Q: The target is small ubiquitin-related modifier (SUMO), from jawed vertebrates: MNNTSQRFQISSTASRIDTYHEKQEGVKTENNDHINLKVAGQDGSVVQFKIKRHTPLSKLMKAYCERQGLTIRQIRFRFDGQPINETDTPAQLEMEDEDTIDVFQQQTGGLY

The starting nanobody, numbered sequentially, is: EVQLVESGGGLVQAGGSLRLSCVASGISIDDHVLAWYRQPPGNERDWVATIIDENTDYADSVKGRFTVSRDNAKNTLYLQMNSLEPEDTATYYCWDTDDKIWGQGTLVTVSS

Backbone model:
């Protein structure tokens, strides 16, 4: 019943046109738009993902869980020893191509 | 409300091909982590393929035969299945990991 959501879907076409213009100009960020990342499990397994540098890493974590048959609650993801937050992106964490994300079982011990 | 509707299932001879479609509403699929699962008769759902950005990932049993793709203009996820085998017989489901929504499923039967 809300007209706003349905009518304004049509205007998203204009947004795609704007995006097209940015890509056509060959902005340097487009050359670095994607990154290959490795996700290393404790069992020695490695899964490789190619994602955009501005895609939230939570999306990668979800895709990894789908592949492995795990829930996000069962594991933790770390980059350079630091926990990865839901909204972190490869660009924000200054990740480079072929960087590794480490996967660990969820810890529940001690003071936490 | 998010809704996923699969289609394209049917009966096909071994060695044949089918293309499944999953039409989404209530979301834009280009920024969601989407997957295909299948449930063989009398068995649990098995992961088949996942797509995020340009990253596609496949179960070993279908790698090289199945291809996941999407058409953002039609808000549709596809699964191209080639070189089908009787073991591919299952109900195929579209899954949105961000919203945790399943489609209704489409039955694929591969006869020998």
């Amino acid at each position: 019943m809300n007209n706003t959501s349905q009518r304004f879907q049509i205007s998203s076409t204009a947004s795609r046109i704007d995006t097209y213009h940015e890509k056509q100009e060959g902005v340097k960020t487009e050359n670095n738009d994607h990154i290959n990342l490795k996700v290393a499990g404790q069992d020695g397994s490695v899964v490789q993902f190619k994602i955009k540098r501005h895609t939230p890493l939570s999306k990668l974590m979800k895709a990894y869980c789908e592949r492995q048959g795990l829930t996000i609650r069962q594991i933790r993801f770390r980059f350079d020893g630091q926990p990865i937050n839901e909204t972190d992106t490869p660009a924000q964490l200054e990740m480079e191509d072929e960087d590794t994300i480490d996967v660990f079982q969820q810890q529940t011990g001690g003071l936490y | 409300e998010v809704q996923l509707v699969e289609s394209g299932g049917g009966l096909v001879q071994a060695g044949g091909s089918l293309r499944l479609s999953c039409v989404a509403s209530g979301i834009s699929i280009d920024d969601h982590v989407l997957a295909w699962y299948r449930q063989p008769p009398g068995n649990e759902r098995d992961w088949v393929a996942t797509i995020i950005d340009e990253n596609t990932d496949y179960a070993d049993s279908v790698k090289g035969r199945f291809t996941v793709s999407r058409d953002n203009a039609k808000n549709t996820l596809y699964l191209q299945m080639n070189s089908l085998e009787p073991e591919d017989t299952a109900t195929y489901y579209c899954w949105d990991t961000d919203d945790k929504i399943w489609g209704q499923g489409t039955l694929v039967t591969v006869s020998s």

A: All structures and binding effects here are predicted, not measured.

Q: What does I52T/D99T do to the interaction?

A: It tightens the predicted interaction, and the variant becomes the incumbent. In the binder's CDR2, Ile52 rests against target Lys59, whereas the smaller Thr52 only grazes Lys59 and Ala63. Position 99, in CDR3, makes no lasting contact either way. Binder Val33 gains target Lys62, while binder Asp53 loses its hydrogen bonds to target Lys52 and Thr55. These contacts do not explain the gain, and neither swap can be credited alone.

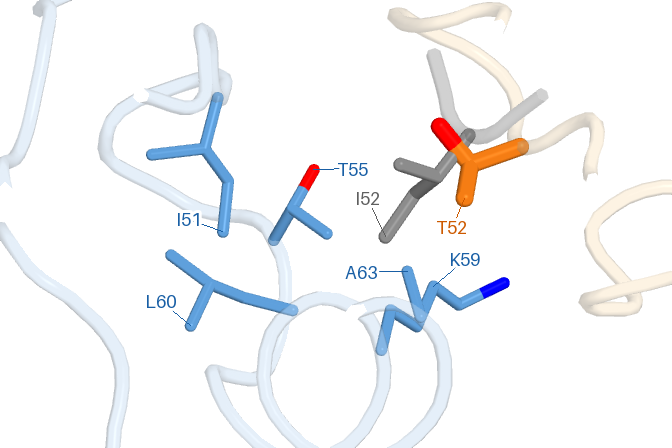
I52T, with the old side chain gray, the new one orange, and target residues including Lys59 and Ala63 blue. Only one of the repeated predictions is pictured each time, with dashes for its possible hydrogen bonds; the text follows the consensus of the predictions, so the two can differ.

Q: If the incumbent acquires V33I, which way does binding move?

A: Sharply downward, the model suggests, with no reliable pose. Val33, in CDR1, sits against target Lys59, Lys62 and Ala63, where even one extra carbon may not fit.

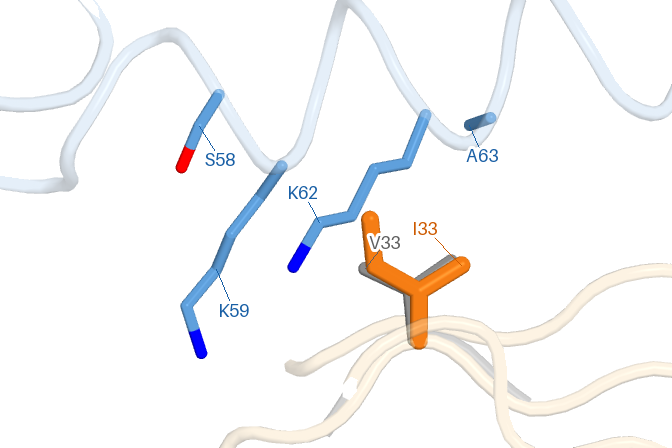
V33I laid onto the earlier pose, near target Lys59, Lys62 and Ala63.

Q: Is D31W expected to enhance or reduce affinity?

A: It is expected to reduce it. Asp31, in CDR1, makes a backbone hydrogen bond and a salt bridge with target Lys59. Tryptophan keeps the hydrogen bond and lies against the lysine, but the pose shifts. Packing apparently cannot replace the charge pair.

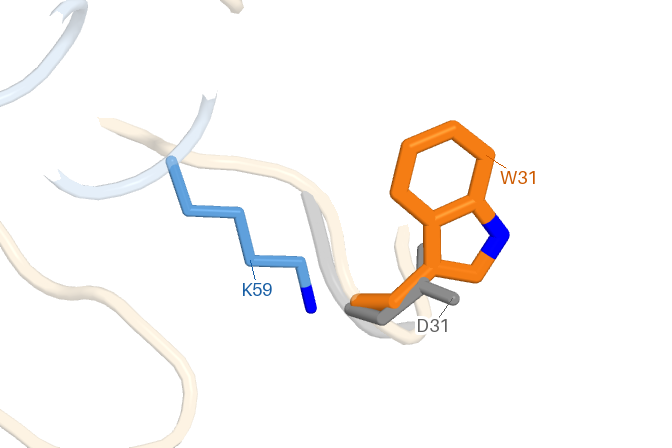
D31W beside target Lys59, with the old binder laid onto the new pose.

Q: Does D31K improve, impair or maintain binding?

A: It likely impairs it. The backbone bond survives and binder Glu54 picks up target Thr55, but the salt bridge disappears. A positive charge probably sits poorly beside target Lys59.

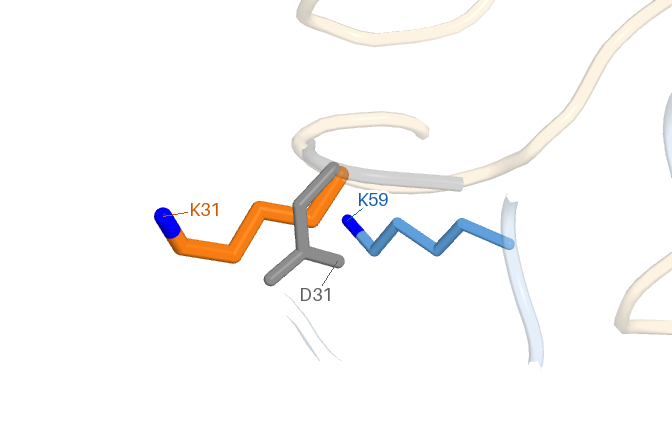
D31K beside target Lys59.

Q: Does the T97H variant outperform the incumbent?

A: No, it is predicted to underperform badly, and its placement is uncertain. Thr97, in CDR3, lies against Lys62 and Glu66 on the target's helix, where a ring may be too bulky.

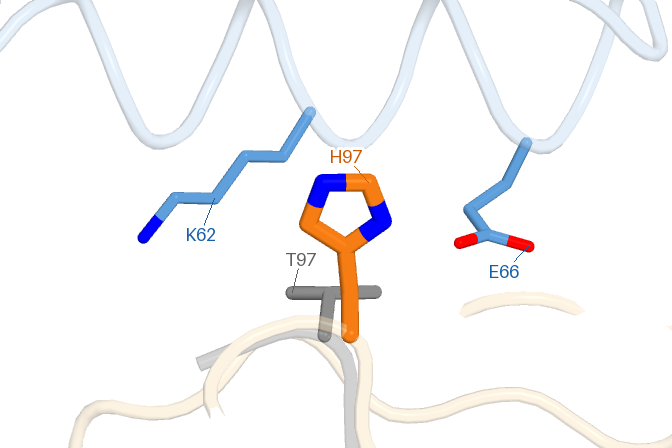
T97H near target Lys62 and Glu66.

Q: Would D57E make a stronger or weaker candidate?

A: Much weaker in the predictions, with no dependable binding arrangement. Asp57, in CDR2, touches target Arg67 and forms a salt bridge with it. Glutamate keeps the charge, so its extra length may be the problem.

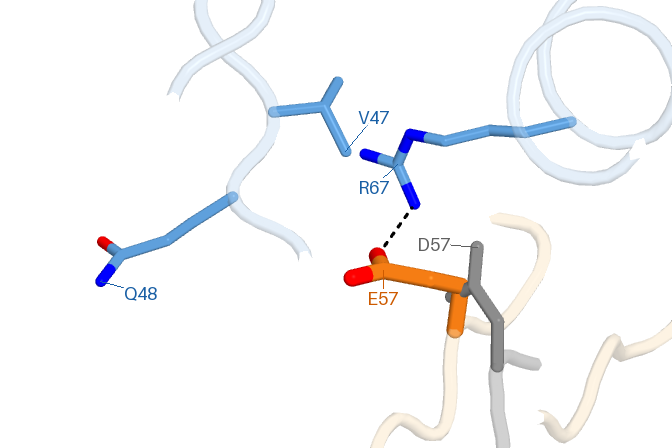
D57E near target Val47, Gln48 and Arg67.

Q: What does E54D do to the interaction?

A: It tightens the modelled interaction, and this variant takes over as incumbent. Glu54, in CDR2, leans on target Ile51 and Lys52. Asp54 touches His34, Lys50 and Ile51 and hydrogen-bonds to His34. The shorter side chain seems to position the acid better against the target's strands.

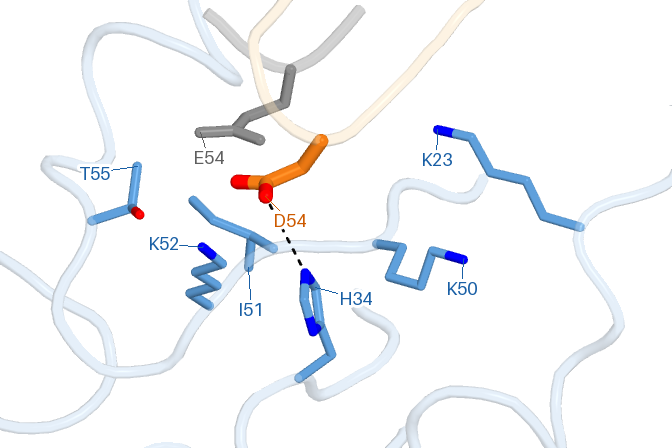
E54D near target His34, Lys50, Ile51 and Lys52.

Q: With D31F added, where does binding go?

A: Steeply downward, by prediction, and no trustworthy pose emerges. In this incumbent, Asp31 holds target Lys59 through a backbone bond alone. Phenylalanine could in principle keep that, so bulk or lost negative charge may be responsible.

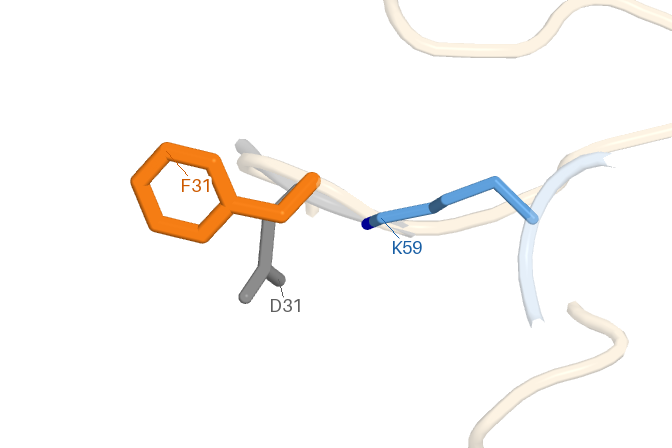
D31F laid onto the earlier pose, beside target Lys59.

Q: Is T97M expected to raise or lower affinity?

A: It is expected to lower it greatly, leaving the docking unresolved. Thr97 rests on target Glu66. Flexible methionine fares as poorly as histidine, suggesting little room for larger side chains.

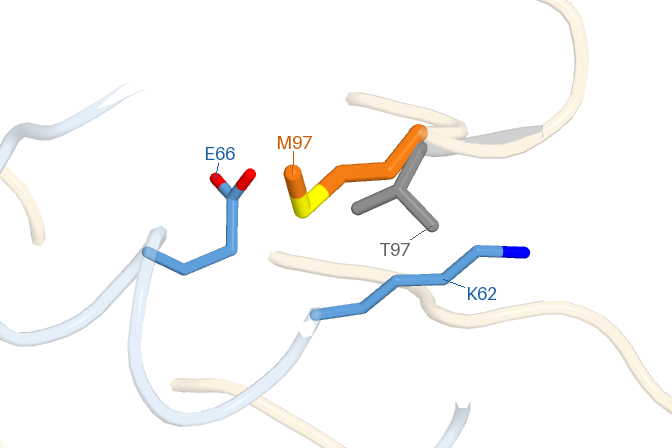
T97M laid onto the earlier pose, near target Lys62 and Glu66.

Q: What is the estimate for N55F?

A: It likely improves binding greatly, and becomes the incumbent. Asn55, in CDR2, touches target Phe49 and hydrogen-bonds to the Lys50 backbone. Phe55 gives up that bond but reaches Phe49 and Ile51 on the strand and Lys59, Leu60 and Ala63 on the helix. Filling this largely hydrophobic groove probably drives the gain. Nearby, binder Thr52 settles against target Lys59, binder Asp53 forms a salt bridge with that lysine, and binder Asp54 trades packing on target His34 for Lys52.

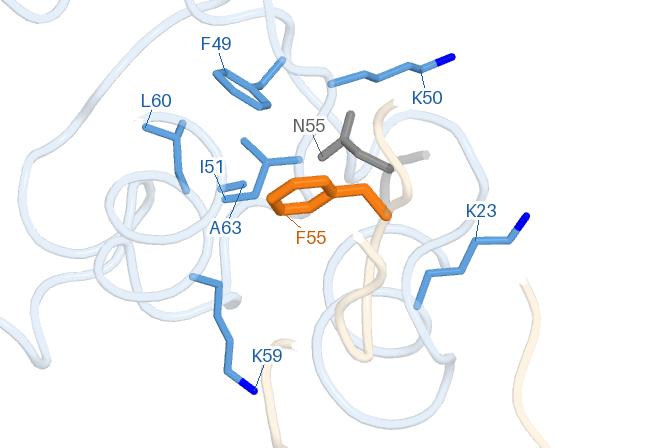
N55F among target Phe49, Ile51, Lys59, Leu60 and Ala63.

Q: Does V33G/D54L outperform the incumbent?

A: No, it falls far behind in the predictions, without a credible pose. Glycine removes the side chain that meets target Lys59 and Lys62. Leucine cannot reproduce Asp54's hydrogen bonds, now made to target His34, Thr55 and the Lys52 backbone. Either loss could matter.

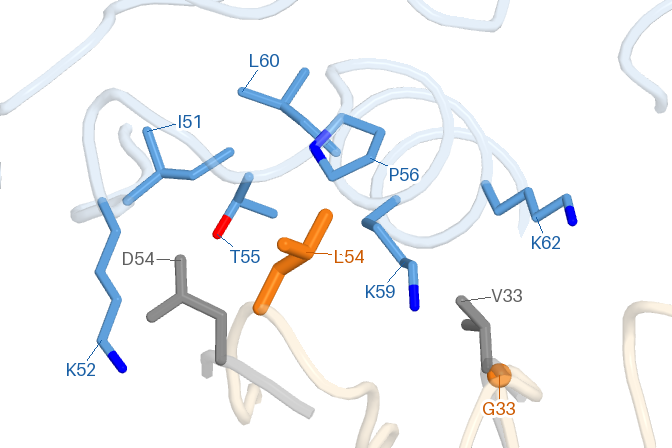
V33G/D54L laid onto the earlier pose, near target Lys52, Thr55, Lys59 and Lys62.

Q: Is D54E a stronger or weaker candidate?

A: Far weaker, as computed. Glutamate keeps the hydrogen bond to target Thr55 but loses those to His34 and the Lys52 backbone, along with the Ile51 contact. The pose shifts, and binder Asp53 gains packing on target Lys59. Again, the site seems to prefer the shorter acid.

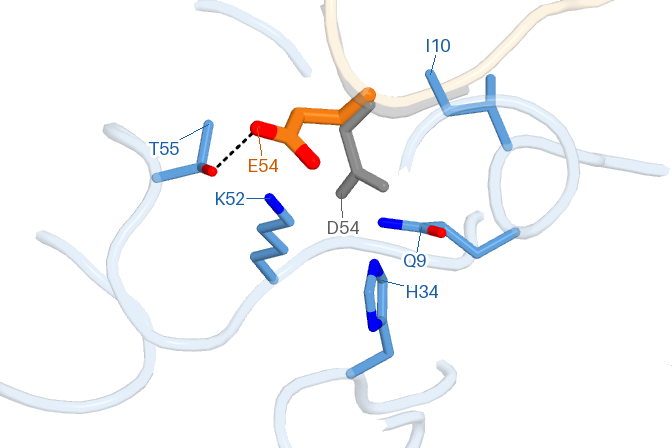
D54E near target His34, Lys52 and Thr55, with the old binder laid onto the new pose.

Q: What does T52D/T97D do to the interaction?

A: It greatly loosens the predicted interaction, and no pose is convincing. The threonines lie against target Lys59 and Glu66, respectively. Asp97 might repel Glu66, and Asp52 might be costly to bury, but their effects cannot be separated.

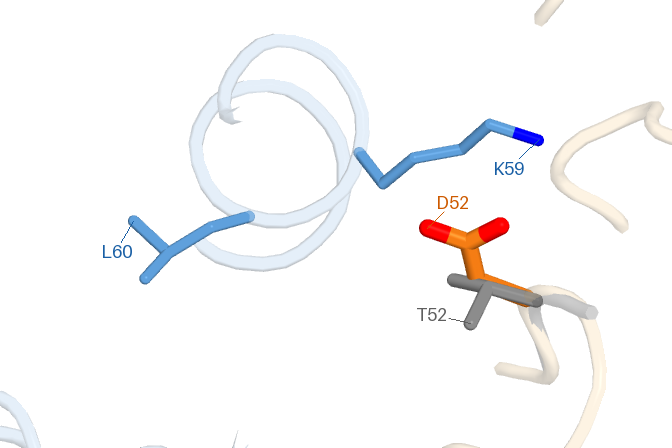
T52D laid onto the earlier pose, near target Lys59 and Leu60.

Q: If the incumbent takes on V33E, which way does binding move?

A: Far downward, the model indicates, with the binder's position in doubt. Val33's target neighbors, Lys59 and Lys62, are positive, but lysine also has a hydrocarbon stem. A compact nonpolar group may suit those stems better than a long acid.

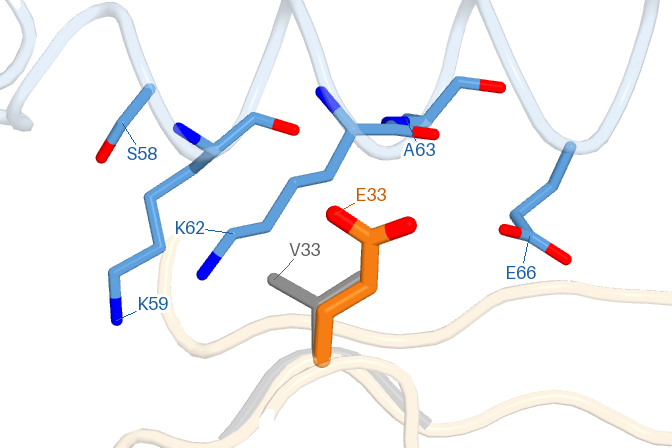
V33E laid onto the earlier pose, near target Lys59 and Lys62.

Q: Is V33Q/T52K expected to enhance or reduce affinity?

A: A large reduction is expected, with no reliable docking. Both original residues touch target Lys59. Glutamine adds length and polarity, while lysine brings a like charge, and either could disturb the fit.

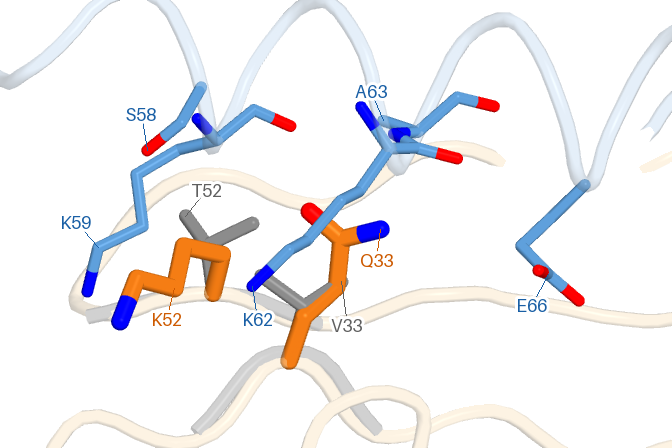
V33Q/T52K laid onto the earlier pose, near target Lys59, Lys62 and Ala63.

Q: Does T50S/F55W improve, impair or maintain binding?

A: It likely impairs it severely, and the pose is undetermined. Thr50, in CDR2, contacts target Ala63, and serine lacks its methyl group. Tryptophan may overfill the groove Phe55 occupies. Neither swap is isolated here.

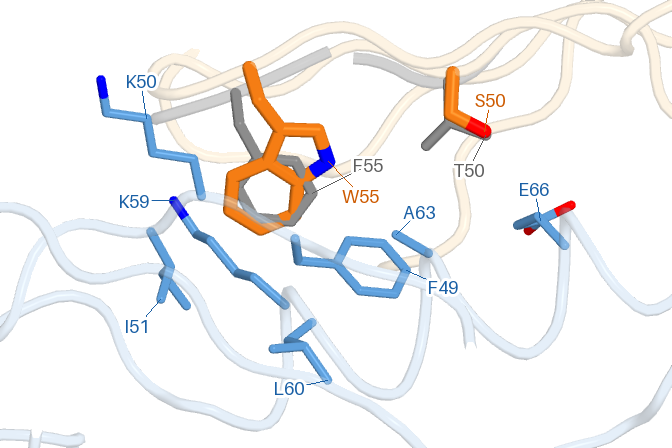
T50S/F55W near target Phe49, Ile51, Leu60 and Ala63.

Q: Does D57M/W95H outperform the incumbent?

A: No, it is predicted to underperform. Met57 touches target Phe49 but forfeits the salt bridge to Arg67. In CDR3, Trp95 hydrogen-bonds to target Glu66, which His95 only brushes, although binder Tyr37 gains packing there. The two lost polar links plausibly outweigh the new contacts.

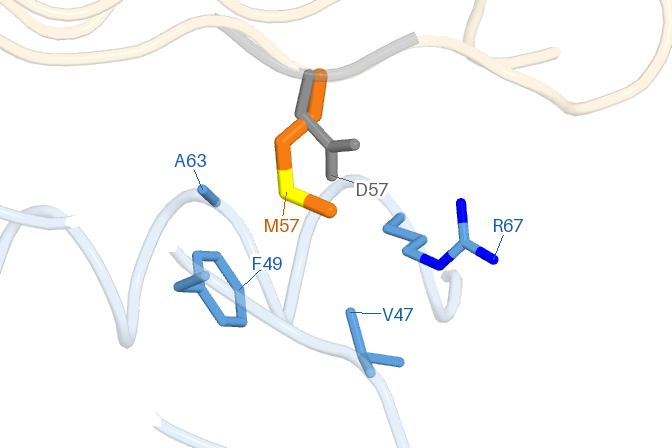
D57M near target Phe49 and Arg67.

Q: Would D31T/D54R be a stronger or weaker candidate?

A: Much weaker, by prediction, with no well-defined pose. Thr31 removes an acid near target Lys59. Arg54 puts a long, positive side chain where aspartate bonds to target His34, Lys52 and Thr55. Both may contribute.

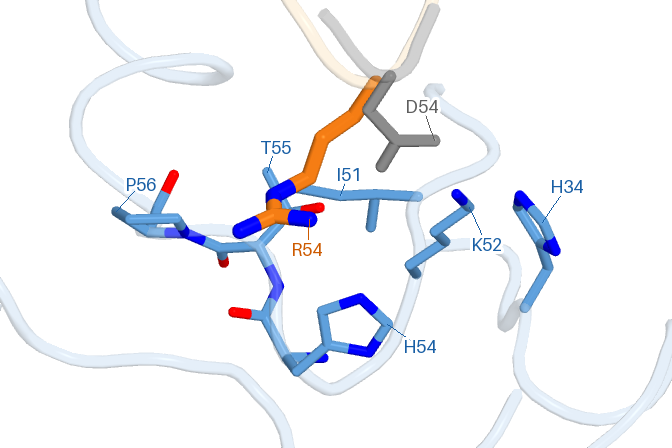
D54R laid onto the earlier pose, near target His34, Lys52 and Thr55.

Q: What does F55L do to the interaction?

A: It loosens the computed interaction. Leucine keeps target Phe49 but no longer reaches Ile51, Lys59, Leu60 or Ala63. Binder Asp53 also loses its salt bridge to target Lys59, and binder Asp54 its bond to target His34. Hydrophobicity alone seems insufficient without the ring's reach.

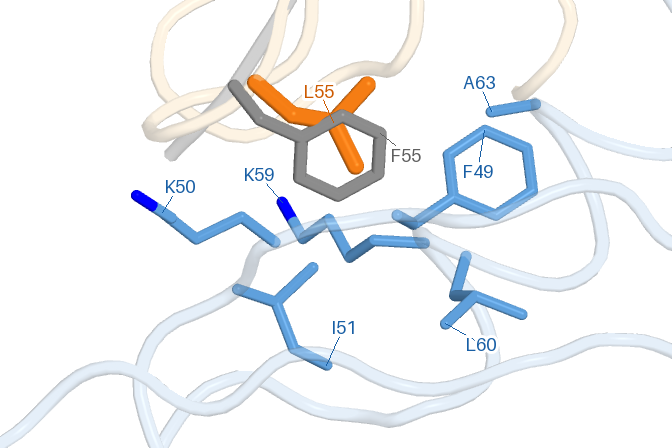
F55L near target Phe49, Ile51, Leu60 and Ala63.

Q: Which design is best overall?

A: The one carrying I52T, E54D, N55F and D99T. It is predicted to bind far better than the starting nanobody, with a confidently modelled interface: EVQLVESGGGLVQAGGSLRLSCVASGISIDDHVLAWYRQPPGNERDWVATITDDFTDYADSVKGRFTVSRDNAKNTLYLQMNSLEPEDTATYYCWDTDTKIWGQGTLVTVSS

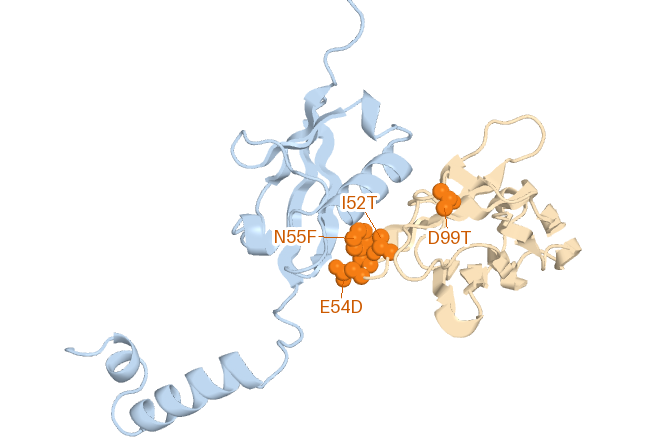
The final complex, with the target pale blue, the binder pale orange and the changed side chains as orange spheres.

Q: What does this target want from a binder?

A: The predictions favor phenylalanine at binder position 55, filling the groove between the target's strand and helix, and aspartate at 54, bonding to target His34, Lys52 and Thr55. They favor compact side chains against the helix: Val33, Thr50, Thr52 and Thr97.

Around these, binder Asp31, Asp53, Asp57 and Asp98 meet target Lys59, Lys62 and Arg67. Binder Tyr37 and Trp95 hydrogen-bond to target Glu66, and Trp47 covers Glu66 and Arg67, though Asp53, Asp98, Tyr37 and Trp47 are never varied.

The predictions discourage larger side chains at 33 and 97, aromatic or positive ones at 31, glutamate in place of aspartate at 54 or 57, and leucine or asparagine at 55.